Reshaping a helical minibinder against a bacterial adenylate kinase

Our target is adenylate kinase from Bacteroidota, or possibly one domain of it: MGASCAGSTTLGMAMARQLSYPYFDTDKYFWQPSEIPFTSRYSFEDRNKMLKDDLLLSNNWILGGSIINWGDEWLTAFDCVVFLYLPQPIRMERLKARELDRYGNIIFTDATRNRLYKEFVEWATGYDDNTTNGRNLQAHQNWLNKLNCPVIEITSDTTVQQRLDVILNNLQRK

We start from this 70-residue minibinder: SREEALRRYERELREAADLFQEDVQALKKDALREGNTEFDDDQMDAYDFAFFSFQTAVQRATRDYLAAIS

A model of the two together, with the target as the first chain:
């Protein structure tokens, strides 16, 4: 069974552990070694091929991350898609806390880092009102609407175990 | 001069690349600290923004360079 867990790596990994399926993440496929970082991303074709090759090694798998910009061939690749969307206030507070933890107080005291921090917060807010280029709520919803497989949407701020219980209950009904 | 425009362009590209690399290294440190070899969803959002900022800086530098040599 091939399943996608968009919106939460933590949930995807927990689901893979519970089902004893191998876990794959779209993020693994955009990194390549490079001394010059702006040349280091895999091409569209390369990352699609690498991911397909890895998934063929197993009969069952969990794919985390977002696949919406990887091409229409993925619309038929999944037996089930799970979409996790946290409400904007919760998502923004988590983002700000993570930025502070990641960089420390320089997000407030260094002019360059403060500007990037403010721009990142503004950019992230655009996800809900569909102003963020390429990755926004509307883009995810449009992709979900094209799917022929069951879609499980999780929009509550619940524990990972509570989310797993919802997913597993839906899978057992089929 | 065209030489000065090209040196500024190259400097601006290096500065954008260095800043992006700093962001990527900070995100890698976060992932390693959590015992992971992959980014979580929040780290991916930060990466996507960092890459968007990098692309915007490159586009600006390119536009400014082309204007300076026209």
């Amino acid at each position: 069974m091939g399943a996608s867990c968009a919106g939460s790596t933590t949930l995807g990994m927990a689901m893979a552990r519970q089902l004893s399926y191998p876990y794959f993440d779209t993020d693994k496929y955009f990194w390549q070694p490079s001394e010059i970082p702006f040349t280091s991303r895999y091409s569209f074709e390369d990352r699609n091929k690498m991911l397909k090759d890895d998934l063929l090694l197993s009969n069952n798998w969990i794919l985390g991350g977002s696949i919406i910009n990887w091409g229409d061939e993925w619309l038929t690749a999944f037996d089930c898609v799970v979409f996790l969307y946290l409400p904007q206030p919760i998502r923004m507070e988590r983002l700000k806390a993570r930025e502070l933890d990641r960089y420390g107080n320089i997000i407030f005291t260094d002019a360059t880092r403060n500007r990037l921090y403010k721009e990142f917060v503004e950019w992230a807010t655009g996800y809900d009102d569909n102003t963020t280029n390429g990755r926004n709520l509307q883009a995810h919803q449009n992709w979900l609407n094209k799917l022929n497989c069951p879609v499980i949407e999780i929009t509550s701020d619940t524990t990972v175990q509570q989310r797993l219980d919802v997913i597993l209950n839906n899978l057992q009904r089929k | 001069s065209r030489e000065e425009a090209l040196r500024r362009y190259e400097r601006e590209l290096r500065e954008a690349a260095d800043l992006f690399q700093e962001d990527v290294q900070a995100l890698k440190k976060d992932a390693l600290r959590e015992g992971n070899t992959e980014f979580d969803d929040d780290q991916m959002d930060a990466y996507d923004f960092a890459f968007f900022s990098f692309q915007t800086a490159v586009q600006r530098a390119t536009r400014d360079y082309l204007a300076a040599i026209s």

The site we will be looking at on the target has a mixed character. It includes a loop carrying Trp31, Ile36, Pro37 and Phe38, a basic helical stretch with Arg94, Arg98 and Arg102, and a helix displaying Leu116, Phe120 and Trp123. Near the start of the target chain sit the small polar residues Ser8, Thr9 and Thr10. The binder has two helices joined by a loop, and its starting version has no reliable modelled position on the target.

Every structure and outcome here comes from computation, and no affinity has been measured. Each variant is built on the running best and compared with it, and its mutations are carried forward only if it does better.

We begin with D30L and E34D, both in the binder's first helix, and the pair is predicted to impair binding. One removes a negative charge, and the other pulls a carboxylate closer to the backbone. Losing an acid could be costly near so many target arginines, but that is conjecture, because neither design settles into a dependable pose.

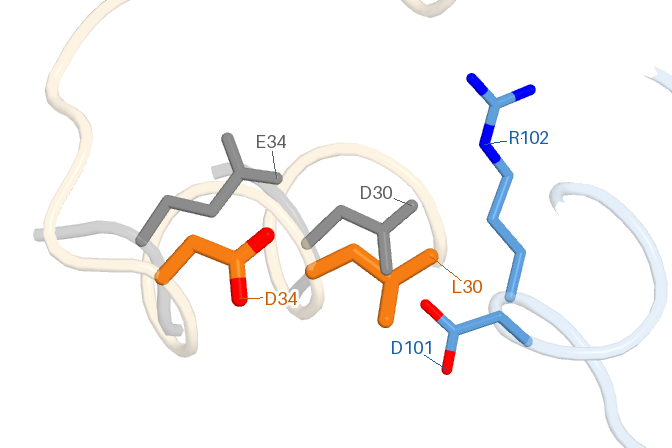
D30L and E34D near target Asp101 and Arg102, with the old binder laid onto the new pose; in the close-ups, old side chains are gray, new ones orange and target residues blue. The close-ups each come from a single predicted structure, whose polar contacts are dashed; the text counts only contacts that most of the models share.

Now take E38G in the binder's loop with F49A in its second helix. This variant is expected to reduce affinity. Glycine removes a charge and loosens the backbone, while alanine gives up a whole aromatic ring. The placement remains uncertain, so we cannot trace the loss to any contact.

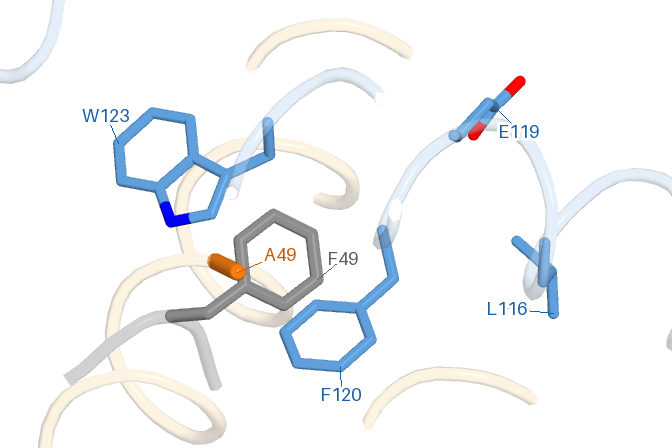
F49A beside target Leu116, Glu119, Phe120 and Trp123.

Combining E34D with the loop mutation F39L leaves predicted binding essentially unchanged. We do get a pose to inspect, in which binder Leu39 rests against target Phe38 and binder Asp34 only grazes target Arg98. These contacts bring no net advantage, and the starting design remains the running best.

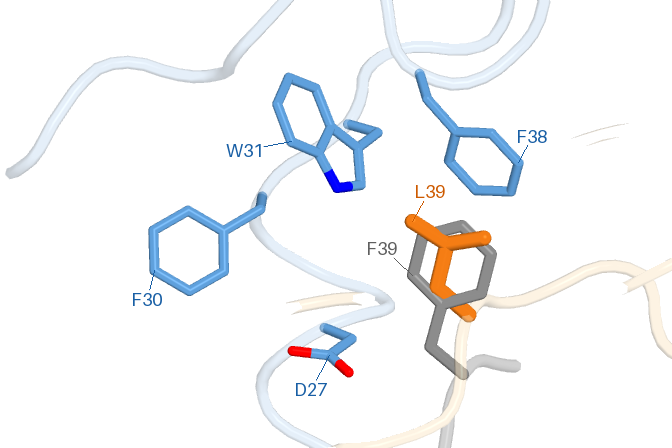
F39L with target Asp27, Phe30, Trp31 and Phe38.

Back in the first helix, L19T with E34M is predicted to impair binding. Threonine is smaller than leucine and less comfortable in a helix, and methionine replaces an acid with a neutral chain. With no trustworthy pose before or after, contacts offer no explanation.

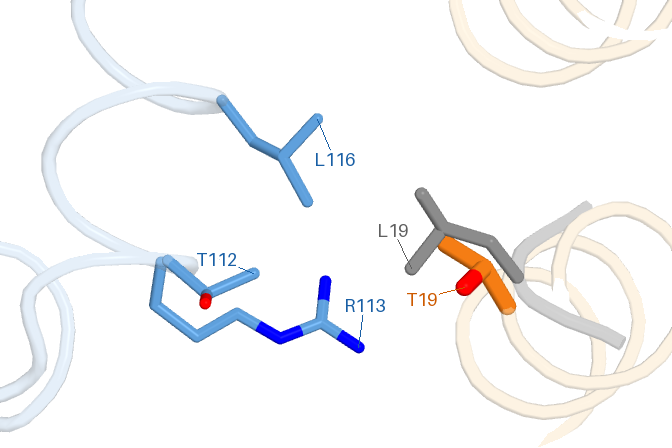
L19T near target Thr112, Arg113 and Leu116.

What about D23E in the first helix and F52W in the second? Together they are expected to reduce affinity. Each keeps the general chemistry of its position while enlarging the side chain, but the binder still finds no definite placement. We keep neither.

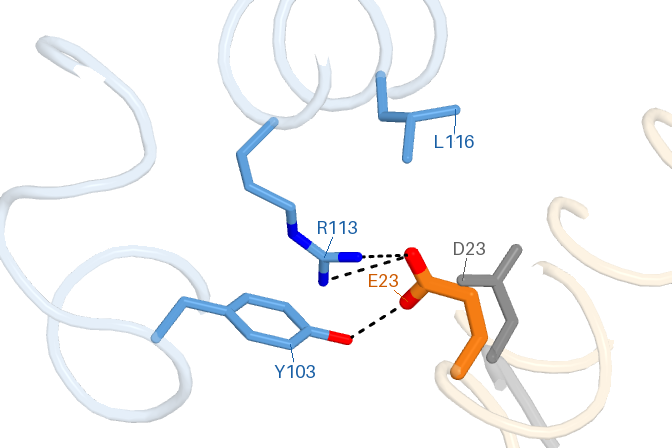
D23E near target Tyr103, Arg113 and Leu116.

The next variant carries A26M and F52Y, and it is predicted to improve binding. The binder now has a credible pose, with Met26 in its first helix lying against target Arg102 and Tyr103, and Tyr52 in its second helix against target Trp123. Methionine can reach an aromatic ring and the hydrocarbon stem of an arginine in a way that alanine cannot. Tyrosine keeps a ring for packing and adds a polar tip, without the bulk of the tryptophan we just tried. Either could account for the gain, and both go into the new running best.

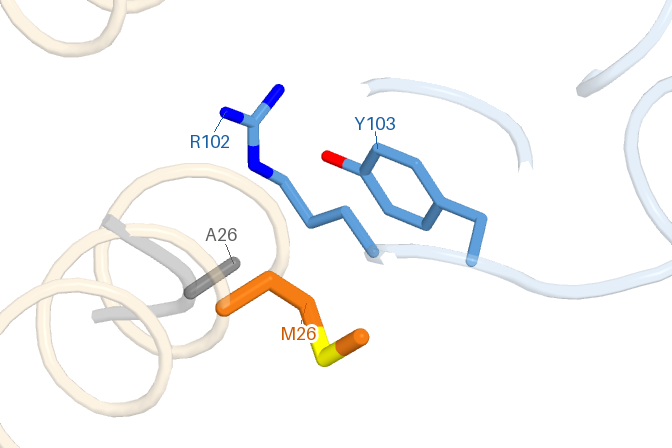
A26M with target Arg102 and Tyr103.

On that background, D30E with F51Q is expected to enhance affinity by a large margin. Binder Asp30 already formed salt bridges with target Arg98 and Arg102, but it also sat close to the like charge of target Asp101. The longer Glu30 keeps the bridges and no longer has that unfavorable neighbor. In the second helix, Phe51 had no lasting contact, whereas Gln51 packs against target Phe38.

The whole pose moves as well. Binder Phe20 meets target Phe38, binder Glu38 moves its packing from target Lys28 to Met13, and binder Asp41 hydrogen bonds to target Ser8. Meanwhile, binder Lys28 leaves target Phe38, and binder Arg33 loses its salt bridge to target Asp101. The gain may therefore reflect both relief of repulsion and a better overall fit. This variant becomes the running best.

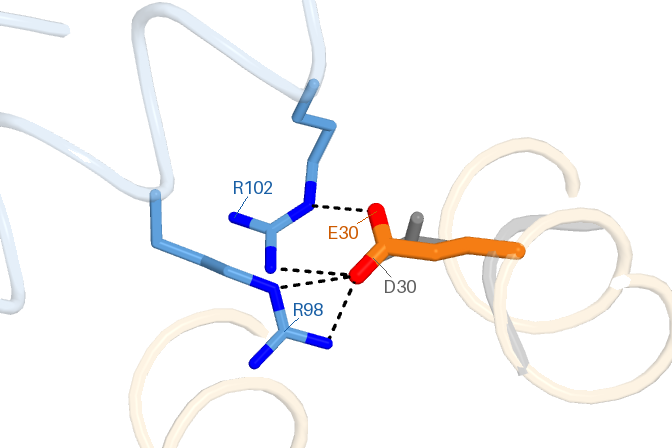
D30E with target Arg98 and Arg102, the old binder laid onto the new pose.

Next we pair E34D with Q43E, which is predicted to impair binding. Binder Glu34 formed a salt bridge with target Arg98, and the shorter aspartate loses steady contact. In the second helix, Gln43 only brushed target Arg98 and Arg102, and Glu43 now pairs with Arg98. Binder Asp48 also gains a bridge to target Arg135. Still the variant loses, which suggests that salt bridges are not interchangeable.

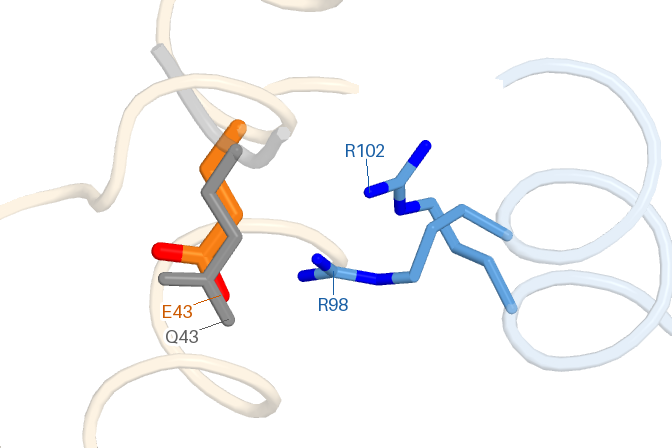
Q43E beside target Arg98 and Arg102.

With E38V and A46W, we expect a sharp reduction in affinity. In the running best, binder Glu38 lies against target Met13 and binder Ala46 against target Phe120. After the mutations, the model can no longer place the binder with confidence. A plausible reading is that tryptophan is too large for a spot where a methyl group already touches the target, although the valine in the loop may share responsibility.

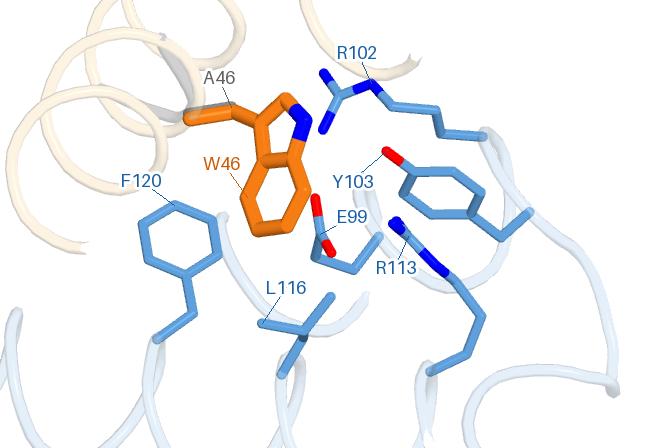
A46W among target Glu99, Arg102, Tyr103, Arg113, Leu116 and Phe120, with the variant laid onto the earlier design's pose.

Now consider F20V and L66E, a combination predicted to improve binding. Binder Phe20 packed against target Phe38, and the smaller valine touches both Pro37 and Phe38. Its neighbors in the first helix join in: Ala17 meets target Ile36, Val24 meets target Pro37, and Gln21 hydrogen bonds to the backbone of target Glu35. Binder Asp41 gives up a hydrogen bond to target Thr10.

Removing the ring seems to let the helix settle against the target loop. Position 66, late in the second helix, makes no steady contact as either residue, though an indirect contribution cannot be excluded. We carry both mutations forward in the running best.

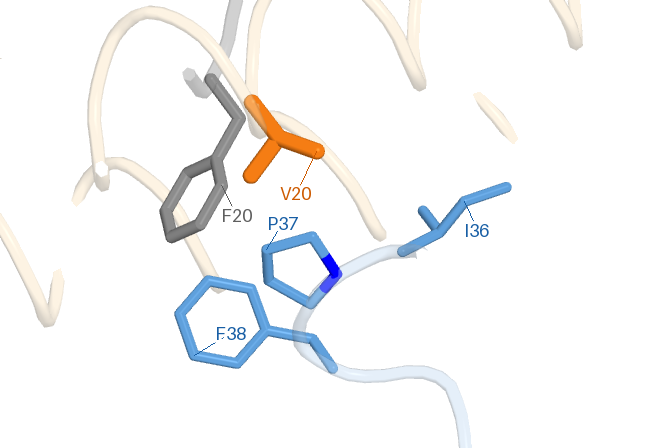
F20V with target Ile36, Pro37 and Phe38.

Two first-helix mutations, R8E and Q25E, are together expected to reduce affinity greatly. Neither position holds a steady contact before or after. Elsewhere, binder Glu22 gains a salt bridge to target Arg113, and binder Asp41 stops packing against target Thr10. These changes hardly explain so large a loss. Perhaps the extra negative charge disturbs an already acidic binder.

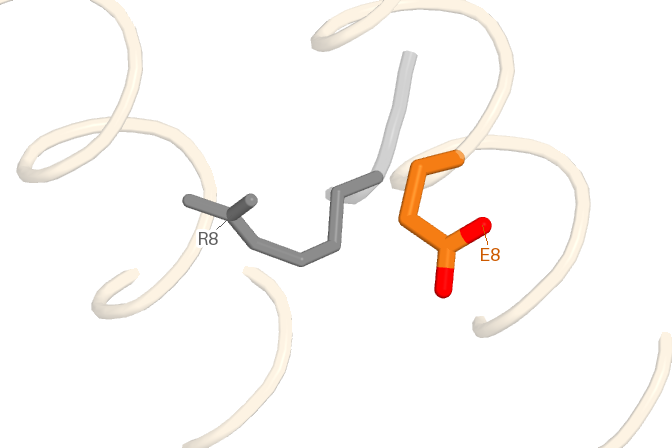
R8E, with no target residue close enough to be drawn.

For L19N with S53V, the prediction is impaired binding. Binder Leu19 packed against target Leu116, and the polar asparagine loses that contact. In the second helix, Ser53 lightly touched target Leu116 and Glu119, while valine keeps hold of neither. The lost leucine packing is a likely cost. The earlier variant with threonine at 19 also lost, but each had a second mutation.

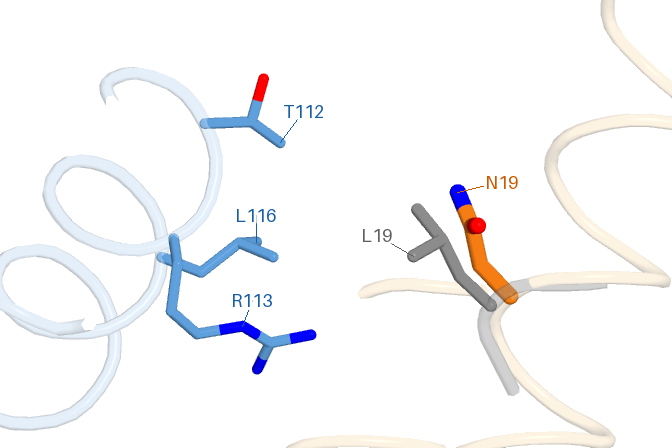
L19N near target Thr112, Arg113 and Leu116.

E10L with S53A is predicted to impair binding severely. Binder position 10, in the first helix, stays clear of the target, and Ala53 still grazes target Leu116 but no longer Glu119. The larger changes are elsewhere. Binder Ala17 leaves target Ile36, Val20 leaves target Pro37, and Gln21 loses its bond to the target Glu35 backbone. Binder Asp41 gains hydrogen bonds to target Ser8 and Thr9, and binder Tyr47 meets target Trp31, but these apparently do not compensate. Why the mutations cause this rearrangement is unclear.

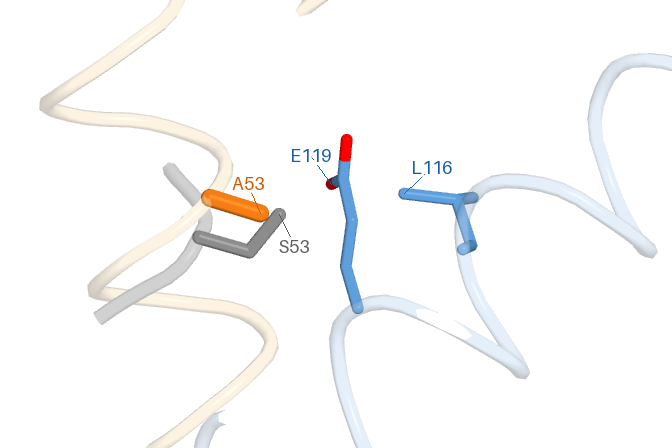
S53A beside target Leu116 and Glu119.

We turn to D40E in the loop and M44V early in the second helix, where the expected result is much reduced affinity. Binder Asp40 formed a salt bridge with target Arg98, whereas Glu40 merely skims target Thr9 and Thr10. Binder Met44 packed against target Asp27, and the shorter valine makes only glancing contact with Asp27 and Thr9. Binder Asp42 also loses its bridge to target Arg94, while Asp41 regains a hydrogen bond to target Thr10. So the same lengthening that accompanied a gain at position 30 accompanies a loss here, perhaps because this loop needs a precise geometry.

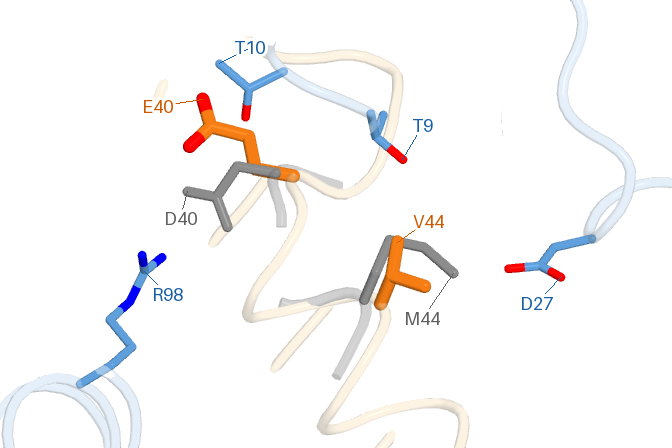
D40E and M44V with target Thr9, Thr10, Asp27 and Arg98.

Q21I together with F49L is predicted to impair binding substantially. Binder Gln21 packed against target Ile36 and bonded to the backbone of Glu35, while binder Phe49 lay against target Glu119, Phe120 and Trp123. The variant has no dependable pose. Isoleucine cannot supply that side-chain hydrogen bond and leucine lacks the broad aromatic face, so both helices may have lost an anchor.

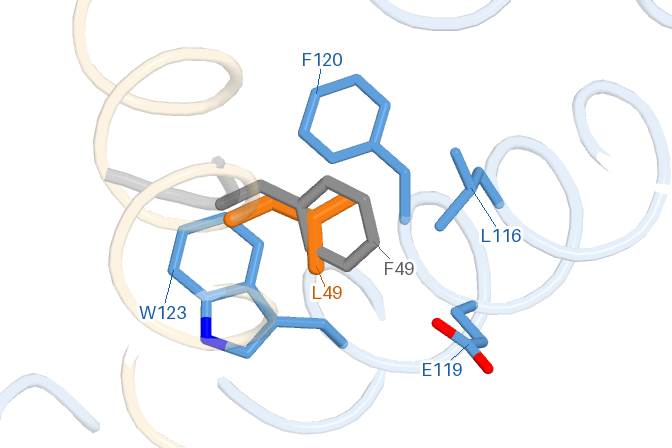
F49L beside target Leu116, Glu119, Phe120 and Trp123.

Now we try D40N and Q51M, and affinity is expected to be greatly reduced. Neutral Asn40 loses the salt bridge to target Arg98 and just brushes target Thr9 and Thr10, much as glutamate did. Binder Gln51 packed against target Trp31 and Phe38 and hydrogen bonded to Trp31, and methionine preserves only the packing. Binder Glu22 gains a bridge to target Arg113, but the contacts of binder Ala17, Val20 and Gln21 with the target loop are again eroded. Similar shape, it seems, is not enough when the polar interactions go.

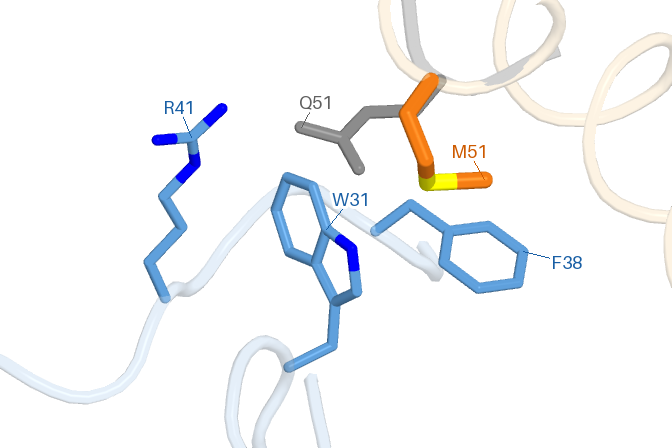
Q51M with target Trp31, Phe38 and Arg41.

The overall best therefore carries F20V, A26M, D30E, F51Q, F52Y and L66E. It has a confidently modelled interface and is predicted to bind far better than the starting design.

Here is its sequence: SREEALRRYERELREAADLVQEDVQMLKKEALREGNTEFDDDQMDAYDFAQYSFQTAVQRATRDYEAAIS

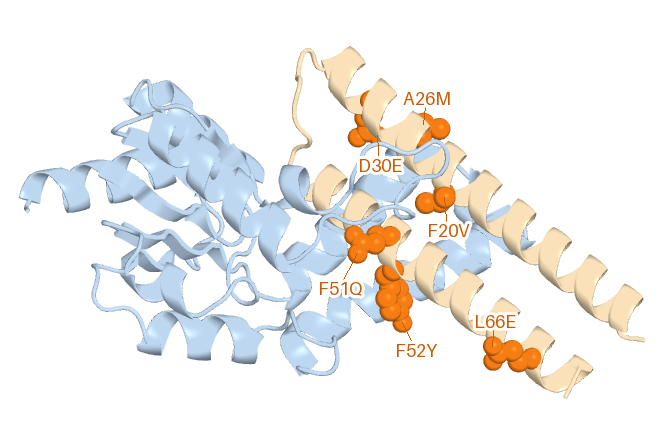
The final complex, with the target in pale blue, the binder in pale orange and the side chains that differ from the start as orange spheres.

So what does this target want? Since the mutations came in pairs, each preference is an inference. Against the target loop from Glu35 to Phe38, the predictions favor compact hydrophobic binder residues, namely Ala17, Val20 and Val24, with Gln21 bonding to the backbone and Phe54 adding packing. They favor glutamine at binder position 51, where it can both pack and hydrogen bond to target Trp31. Along the target helix bearing Leu116, Phe120 and Trp123, they favor leucine at binder position 19, a small residue at 46, phenylalanine at 49 and tyrosine at 52.

Facing the target's arginines, the predictions favor acids of the appropriate length: glutamate at binder positions 30 and 34, and aspartate at 23, 40 and 42. Binder Met26 covers target Arg102 and Tyr103, binder Met44 reaches target Asp27, and binder Asp41 bonds to the target segment from Ser8 to Thr10. The predictions argue against bulk at binder positions 20 and 46, against giving up the ring at 49 or the amides at 21 and 51, and against altering Asp40. They also warn against adding negative charge indiscriminately, since the acids this target appears to reward are those placed to meet its arginines without disturbing the packing around them.